# Point mutants of a minibinder against YgiN

The target is the putative quinol monooxygenase YgiN from Burkholderiales.

Target sequence: MIHVIATITALPGSRDAVLELFSKNRPAVLAENGCISYEAVVDVPGFGAIQTPLGNDTFAVIERWESAEALKAHGASAHMAEYARNTKPLLASRVINVLQAC

Starting minibinder sequence: SLDFLYKYSDFPDFQYVAQFYIYELEQLAKNGGSKKEKKKAKKEFKKFIKKVEKILKKNGMTKKDKQFLKELRKILNQ

The predicted pose of the binder on its target:
Amino acid sequence: MIHVIATITALPGSRDAVLELFSKNRPAVLAENGCISYEAVVDVPGFGAIQTPLGNDTFAVIERWESAEALKAHGASAHMAEYARNTKPLLASRVINVLQAC
Amino acid sequence: SLDFLYKYSDFPDFQYVAQFYIYELEQLAKNGGSKKEKKKAKKEFKKFIKKVEKILKKNGMTKKDKQFLKELRKILNQ
């Protein structure tokens, strides 16, 4: 099983637009062979001092894939290319961590 | 160097999937992978490059995209 955390920072004022595009693309991702879960997450409002915030322009995508082959097919899919094209003018940065249970 | 992945692609998923294939080829070469394993890995990388080219053409292929594909093919043919 492969875990992925994609930390996505939008340009100021653009996070909701990116999340809308994410929401429109999510059904296609969930239909991919080997996609276990695929969810956008943001800071819990007012959680307190223990929280290191992502920030108001940032969200993360929490992903689980059955295999490396599934993740590779995901990254080479037409719907992900379309999503990337549509979100590009709205994004400042991204960080991707590909992870496994230890 | 793999800096070209970030310089020539606006598609982050193509970047990291390309890295995945390149890493697999490097590990097989370094760790003495079988001829069958190396041939299969090159075949899968070639399929990935063709799929990316098809998608890029559909989305309006840029000069950056052309350079990205050129660099991937150089690695495939090494």

All structures and binding effects described here are computed predictions, not measurements.

## V17I

Against the starting design, which serves as the first reference, the binder mutant V17I is classified as affinity-reducing in the prediction. V17, in helix 2, rests against target K72 and G75. With isoleucine there, the binder cannot be placed reliably on the target. Glycine leaves the target backbone exposed, so the fit is probably close and may lack room for even one more carbon. V17 stays.

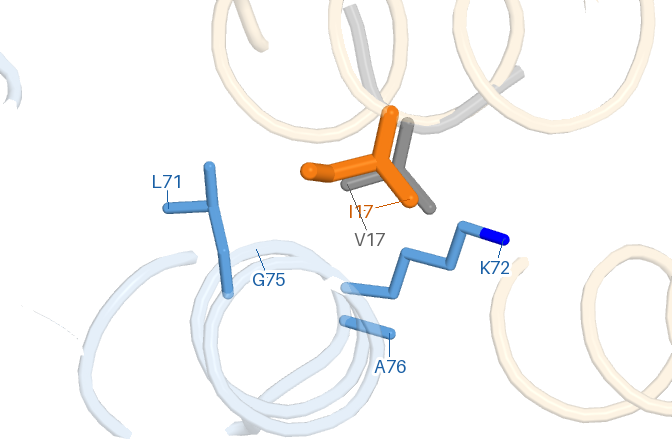
Binder mutation V17I with target L71, K72, G75 and A76, showing the old side chain in gray, the new one in orange and target residues in blue. Only one of the repeated predictions is pictured each time, with dashes for its possible hydrogen bonds; the description keeps to bonds found in a majority of the models.

## Q15T

Q15T likely makes no difference to predicted binding. Neither glutamine nor threonine at this helix 2 position holds a persistent contact with the target, which may be why a shorter, branched side chain is tolerated. Elsewhere, binder F14 gains a contact with target A81, while binder P12 loses its contact with target R94. The mutation is not carried forward.

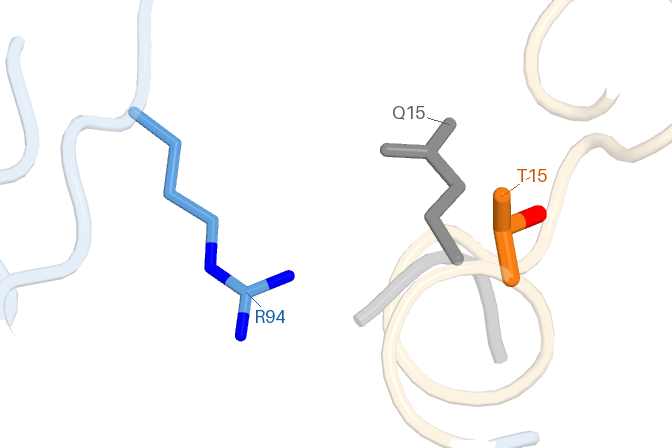
Binder mutation Q15T, shown with target R94.

## F14W

In this binder, F14W is predicted to reduce binding. F14, in helix 2, lays its ring against target A76, whereas the tryptophan mutant has no dependable binding geometry. Both side chains are aromatic, so size or shape is the more likely cause: the larger indole may not fit where a phenyl ring meets the alanine methyl group. The reference keeps F14.

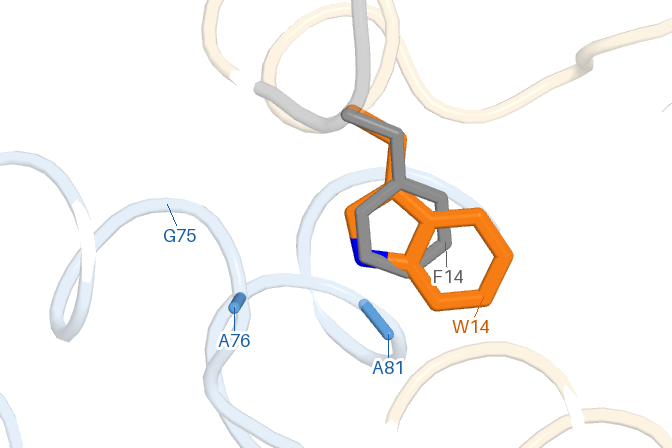
Binder mutation F14W, shown with target G75, A76 and A81.

## K51I

Next to the reference, the K51I mutant is expected to bind the target less well. K51, in helix 3, touches target A76, and the mutant yields no well-defined complex. A hydrophobic residue might seem a natural partner for alanine, but lysine already offers a long, flexible hydrocarbon stretch. The shorter, β-branched isoleucine may be unable to match its reach. K51 is retained.

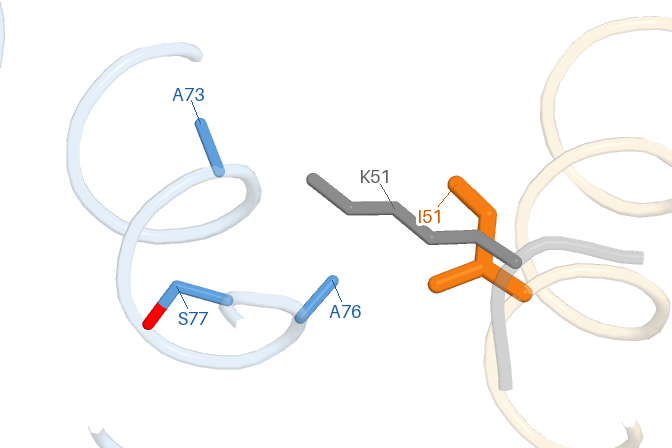
Binder mutation K51I, shown with target A73, A76 and S77.

## Y21F

The prediction marks Y21F as affinity-neutral. Y21, in helix 2, lies against target K72, and phenylalanine makes the same contact. The two differ only by a hydroxyl group, which suggests that the ring does the useful work, presumably against the hydrocarbon part of the lysine. The reference continues with Y21.

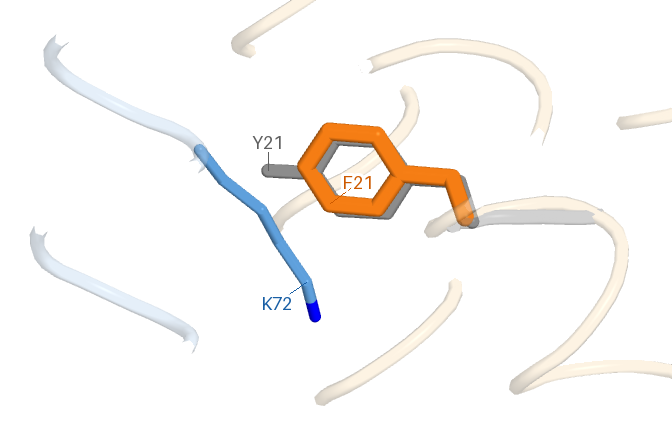
Binder mutation Y21F, shown with target K72.

## I55Y

The I55Y mutant falls in the predicted affinity-reducing class. I55, in helix 3, makes a nonpolar contact with target A78. With tyrosine, no reliable bound arrangement emerges. A long, rigid ring with a polar tip may be hard to accommodate against so small a side chain, although there are no mutant contacts to confirm this. I55 stays.

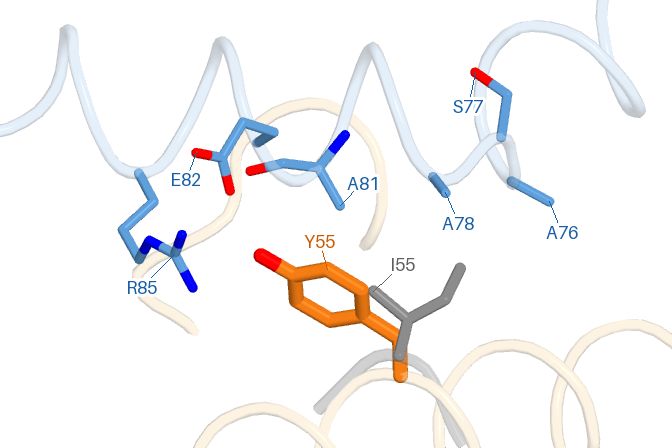
Binder mutation I55Y, shown with target A76, S77, A78, A81, E82 and R85.

## F20Q

F20Q is likely a setback for modelled binding. F20, in helix 2, covers target A68 and K72, and the glutamine mutant does not settle convincingly on the target. A polar amide is probably a poor substitute on a patch formed by an alanine methyl group and a lysine stem, where it would shed water with little in return. The mutation is dropped.

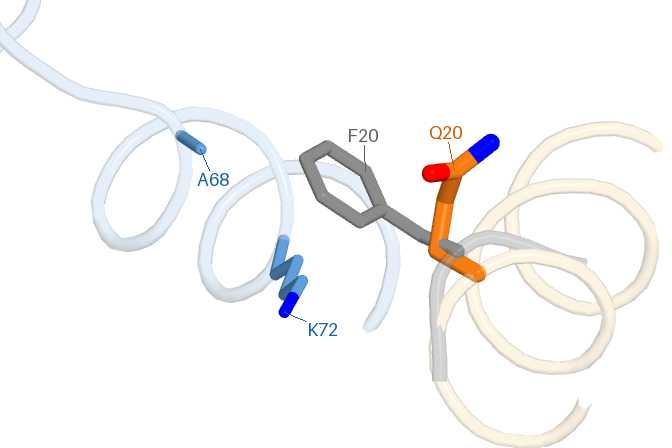
Binder mutation F20Q, shown with target A68 and K72.

## Y16L

In this binder, Y16L greatly boosts predicted binding. Y16, in helix 2, contacts target L71 and I96, and leucine keeps only the I96 contact. Binder F14 also loses its contact with target A76, as does binder I55 with target A78, so the contacts alone do not explain the gain. One possibility is that a compact aliphatic side chain suits this hydrophobic patch better than a bulky ring bearing a hydroxyl group. The Y16L mutant becomes the reference.

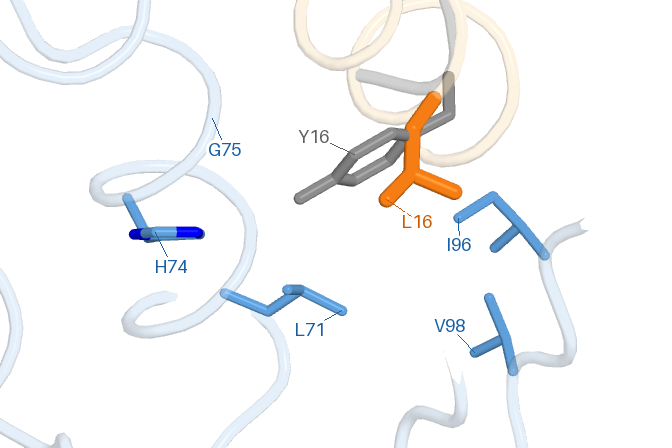
Binder mutation Y16L, shown with target L71, H74, G75, I96 and V98.

## K51T

Compared with the new reference, the K51T mutant is predicted to bind more weakly. In this reference, binder K51 both lies against target A76 and forms a hydrogen bond to its backbone, while threonine only grazes it. Other changes look favorable but do not compensate: binder F14 regains target A76, binder I55 meets target S77 and A78, and binder E24 is no longer near the like-charged target E69.

As with isoleucine, a short β-branched residue appears unable to stand in for the long chain and terminal amine of lysine. K51 remains.

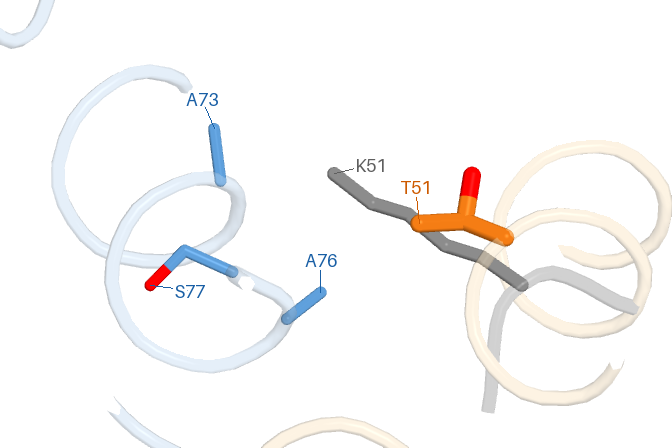
Binder mutation K51T, shown with target A73, A76 and S77.

## D13V

D13V is marked as strongly affinity-reducing in the prediction. D13, early in helix 2, sits against target G75 and forms a salt bridge with target R94. The valine mutant has no trustworthy placement. Valine removes the charge and also branches close to the backbone, where it may crowd the target helix at G75. This mutant alone cannot separate the two effects, and it is not kept.

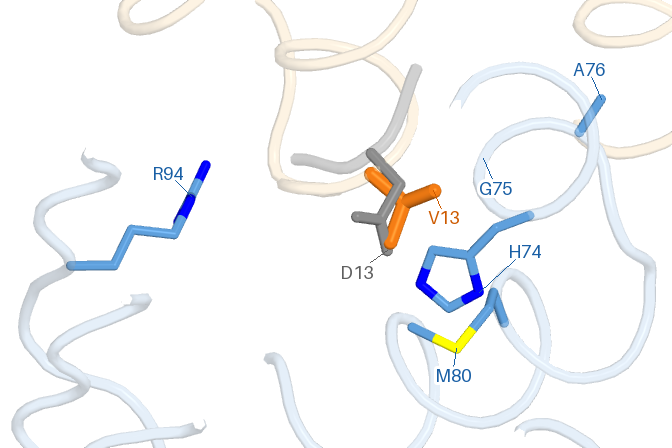
Binder mutation D13V, shown with target H74, G75, A76, M80 and R94.

## Y21A

The computed classification of the Y21A mutant is strongly affinity-reducing. Binder Y21 leans on target K72, and trimming it to a methyl group leaves the complex poorly defined. Together with the neutral prediction for Y21F in the starting design, this suggests that the hydroxyl group is dispensable but the bulk of the ring is needed. Y21 stays.

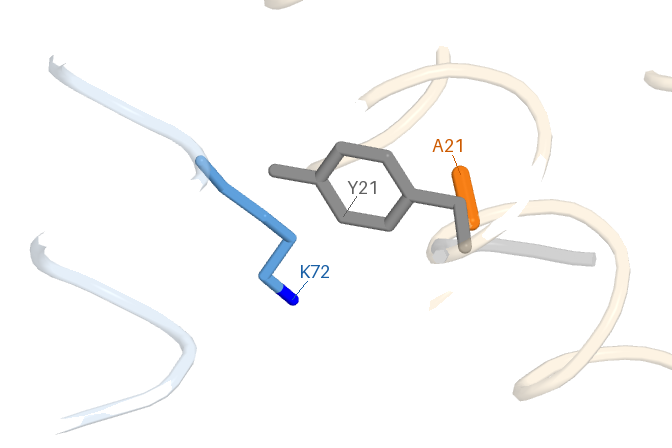
Binder mutation Y21A, shown with target K72.

## P12E

P12E is likely a major setback for predicted affinity. P12, at the start of helix 2, contacts target R94. Glutamate could in principle pair with that arginine, yet the mutant gives no reliable complex. Proline restricts the backbone and often helps to start a helix, so its shape and rigidity may matter more here than a complementary charge. P12 is retained.

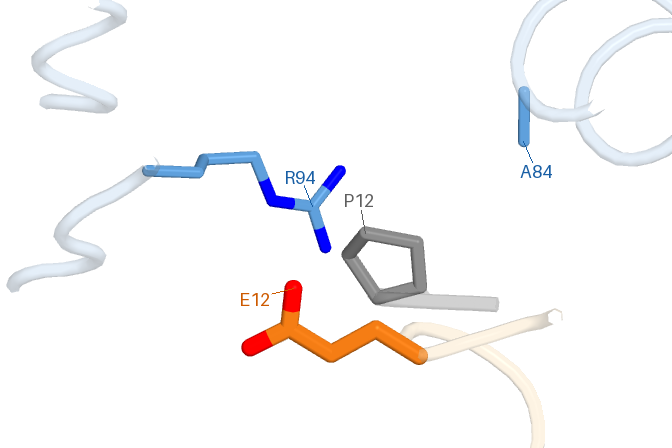
Binder mutation P12E, shown with target A84 and R94.

## F11A

In this binder, F11A sharply reduces modelled binding. F11 sits in the loop before helix 2 and presses on target A81. With alanine, the binder's position on the target becomes uncertain. A target alanine offers little surface of its own, so the binder probably needs a large nonpolar group to fill the space beside it. The reference keeps F11.

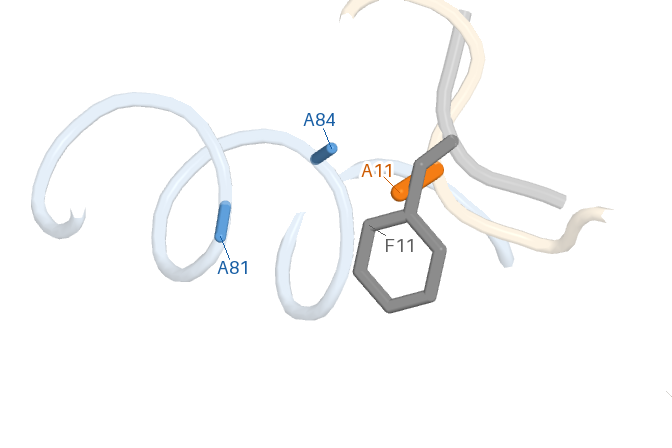
Binder mutation F11A, shown with target A81 and A84.

## P12M

Relative to the reference, the P12M mutant is expected to bind far less well. Binder P12 rests on target R94, but no convincing bound structure is found with methionine. Both a charged and a nonpolar replacement fare badly, which supports the inference that the compact, constrained proline ring matters more than polarity. The mutation is not adopted.

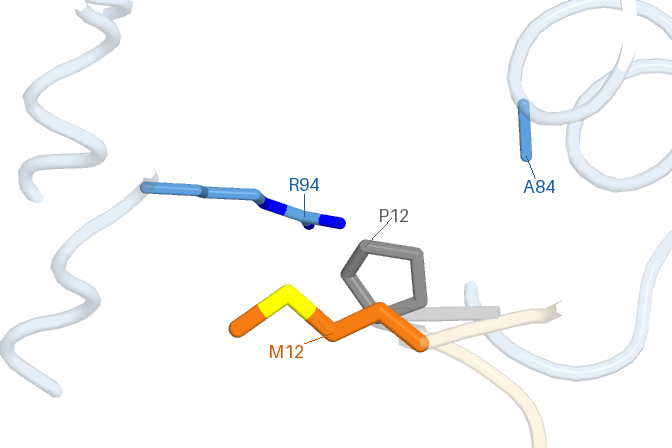
Binder mutation P12M, shown with target A84 and R94.

## D13G

The prediction marks D13G as affinity-enhancing. Glycine gives up the aspartate's salt bridge with target R94 and only brushes target G75. Binder F14 regains its contact with target A76, and binder I55 with target A78. Binder F20 loses target L71 and A68, while binder E24 is no longer close to target E69.

Removing the side chain may let the binder settle differently against the target helix. That reading also fits D13V, and implies that space at this position matters more than the salt bridge. D13G joins Y16L in the reference.

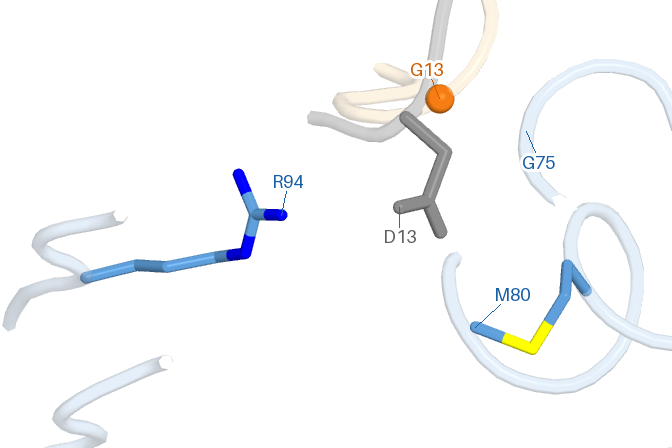
Binder mutation D13G, shown with target G75, M80 and R94.

## F20M

The F20M mutant is classified as strongly affinity-enhancing in the prediction. In the current reference, binder F20 contacts only target K72, whereas methionine reaches A68, L71 and K72. Binder E24 also gains a salt bridge with target K72.

Methionine is nonpolar and flexible, so it can probably follow this surface more closely than a rigid ring. Glutamine is flexible too, and its poor result in the starting design suggests that hydrophobic character is also required. F20M is carried forward with Y16L and D13G.

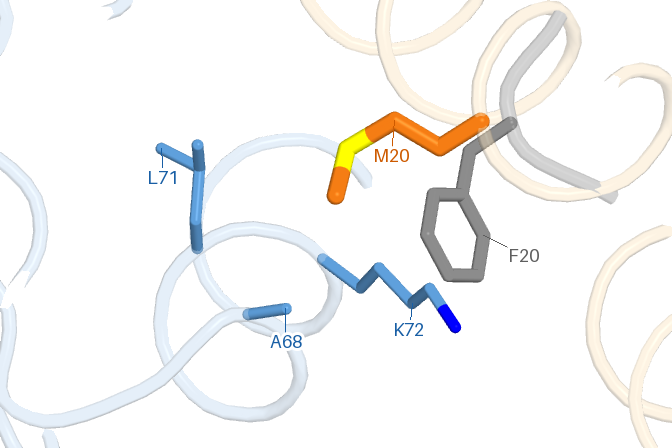
Binder mutation F20M, shown with target A68, L71 and K72.

## F48Q

F48Q is likely a large step back in computed affinity. F48, in helix 3, lies against target A76, and the glutamine mutant lacks a well-defined binding mode. The ring probably helps binder F14 and K51 to enclose that alanine, and it may also support the packing between the binder's own helices. A polar amide would serve either role poorly. F48 stays.

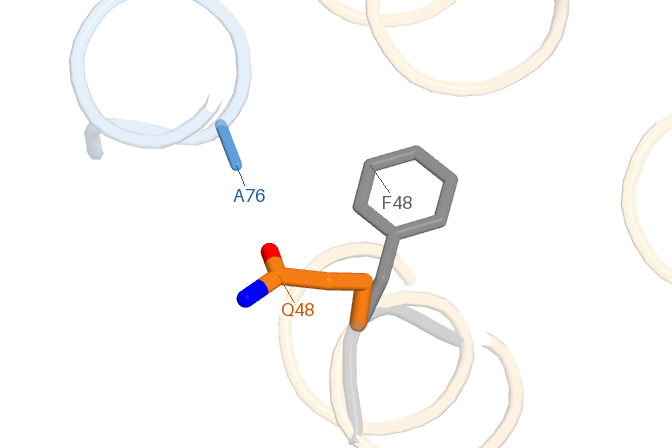
Binder mutation F48Q, shown with target A76.

## G13N

In this binder, G13N is predicted to reduce binding substantially. Binder G13 makes only a glancing contact with target G75, while asparagine sits against it and forms a hydrogen bond to target R94. Binder N59 gains a hydrogen bond to target R85, and binder K64 is no longer near the like-charged target K88. The only apparent cost is that binder L16 loses the contact it makes with target L71 in this reference.

These mostly favorable changes do not account for so large a predicted loss. Aspartate, valine and asparagine together suggest that a side chain at this position hinders the fit, even when it makes a polar bond. G13 is retained.

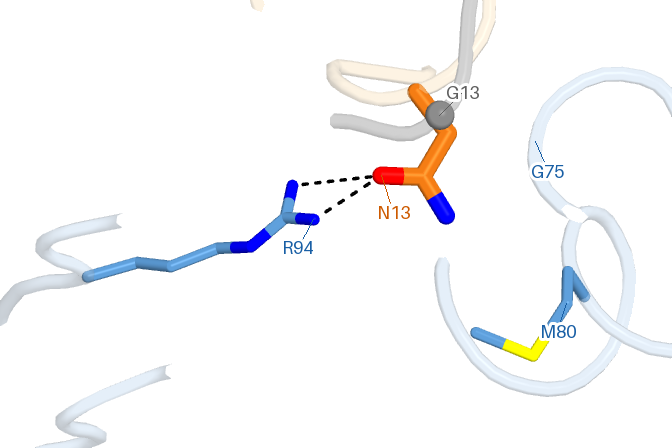
Binder mutation G13N, shown with target G75, M80 and R94.

## Final design

The best design in the series carries D13G, Y16L and F20M. It is predicted to bind far better than the starting design, and its interface is modelled with confidence.

Final minibinder sequence: SLDFLYKYSDFPGFQLVAQMYIYELEQLAKNGGSKKEKKKAKKEFKKFIKKVEKILKKNGMTKKDKQFLKELRKILNQ

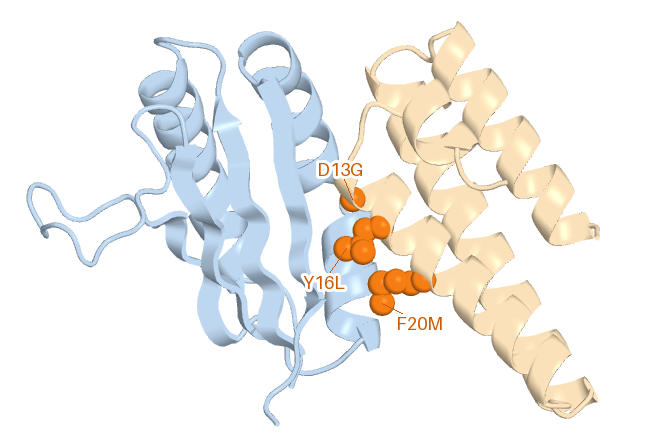
The whole final complex, with the target in pale blue, the binder in pale orange and the side chains that differ from the start as orange spheres.

## What the target wants from a binder

The predictions favor a closely fitted, largely nonpolar face against the alanine-rich, mostly helical target surface from A68 to K88. Binder helix 2 carries much of this interface. Leucine is preferred to tyrosine at position 16, which meets target L71 in the final design. Position 20 does best with flexible, nonpolar methionine across target A68, L71 and K72. Opposite target G75, the predictions favor small residues: glycine at position 13, and valine rather than isoleucine at 17.

Aromatic rings supply much of the remaining packing, with binder F11 on target A81, binder F14 and F48 on target A76, and tyrosine or phenylalanine at binder position 21 on target K72. The predictions also favor proline at binder position 12 beside target R94, lysine at 51 reaching target A76, and isoleucine at 55 on target A78. Binder D10 and E24 form modelled salt bridges with target K88 and K72, respectively, although no mutant tests their contribution.

The predictions disfavor added bulk at binder positions 13, 14, 17 and 55, and trimming the rings at 11 or 21 to alanine. They also disfavor glutamine at 20 or 48, short β-branched residues at 51, and replacing P12. An extra polar bond is no guarantee of stronger predicted binding, and on this surface the fit of each side chain appears to count for more.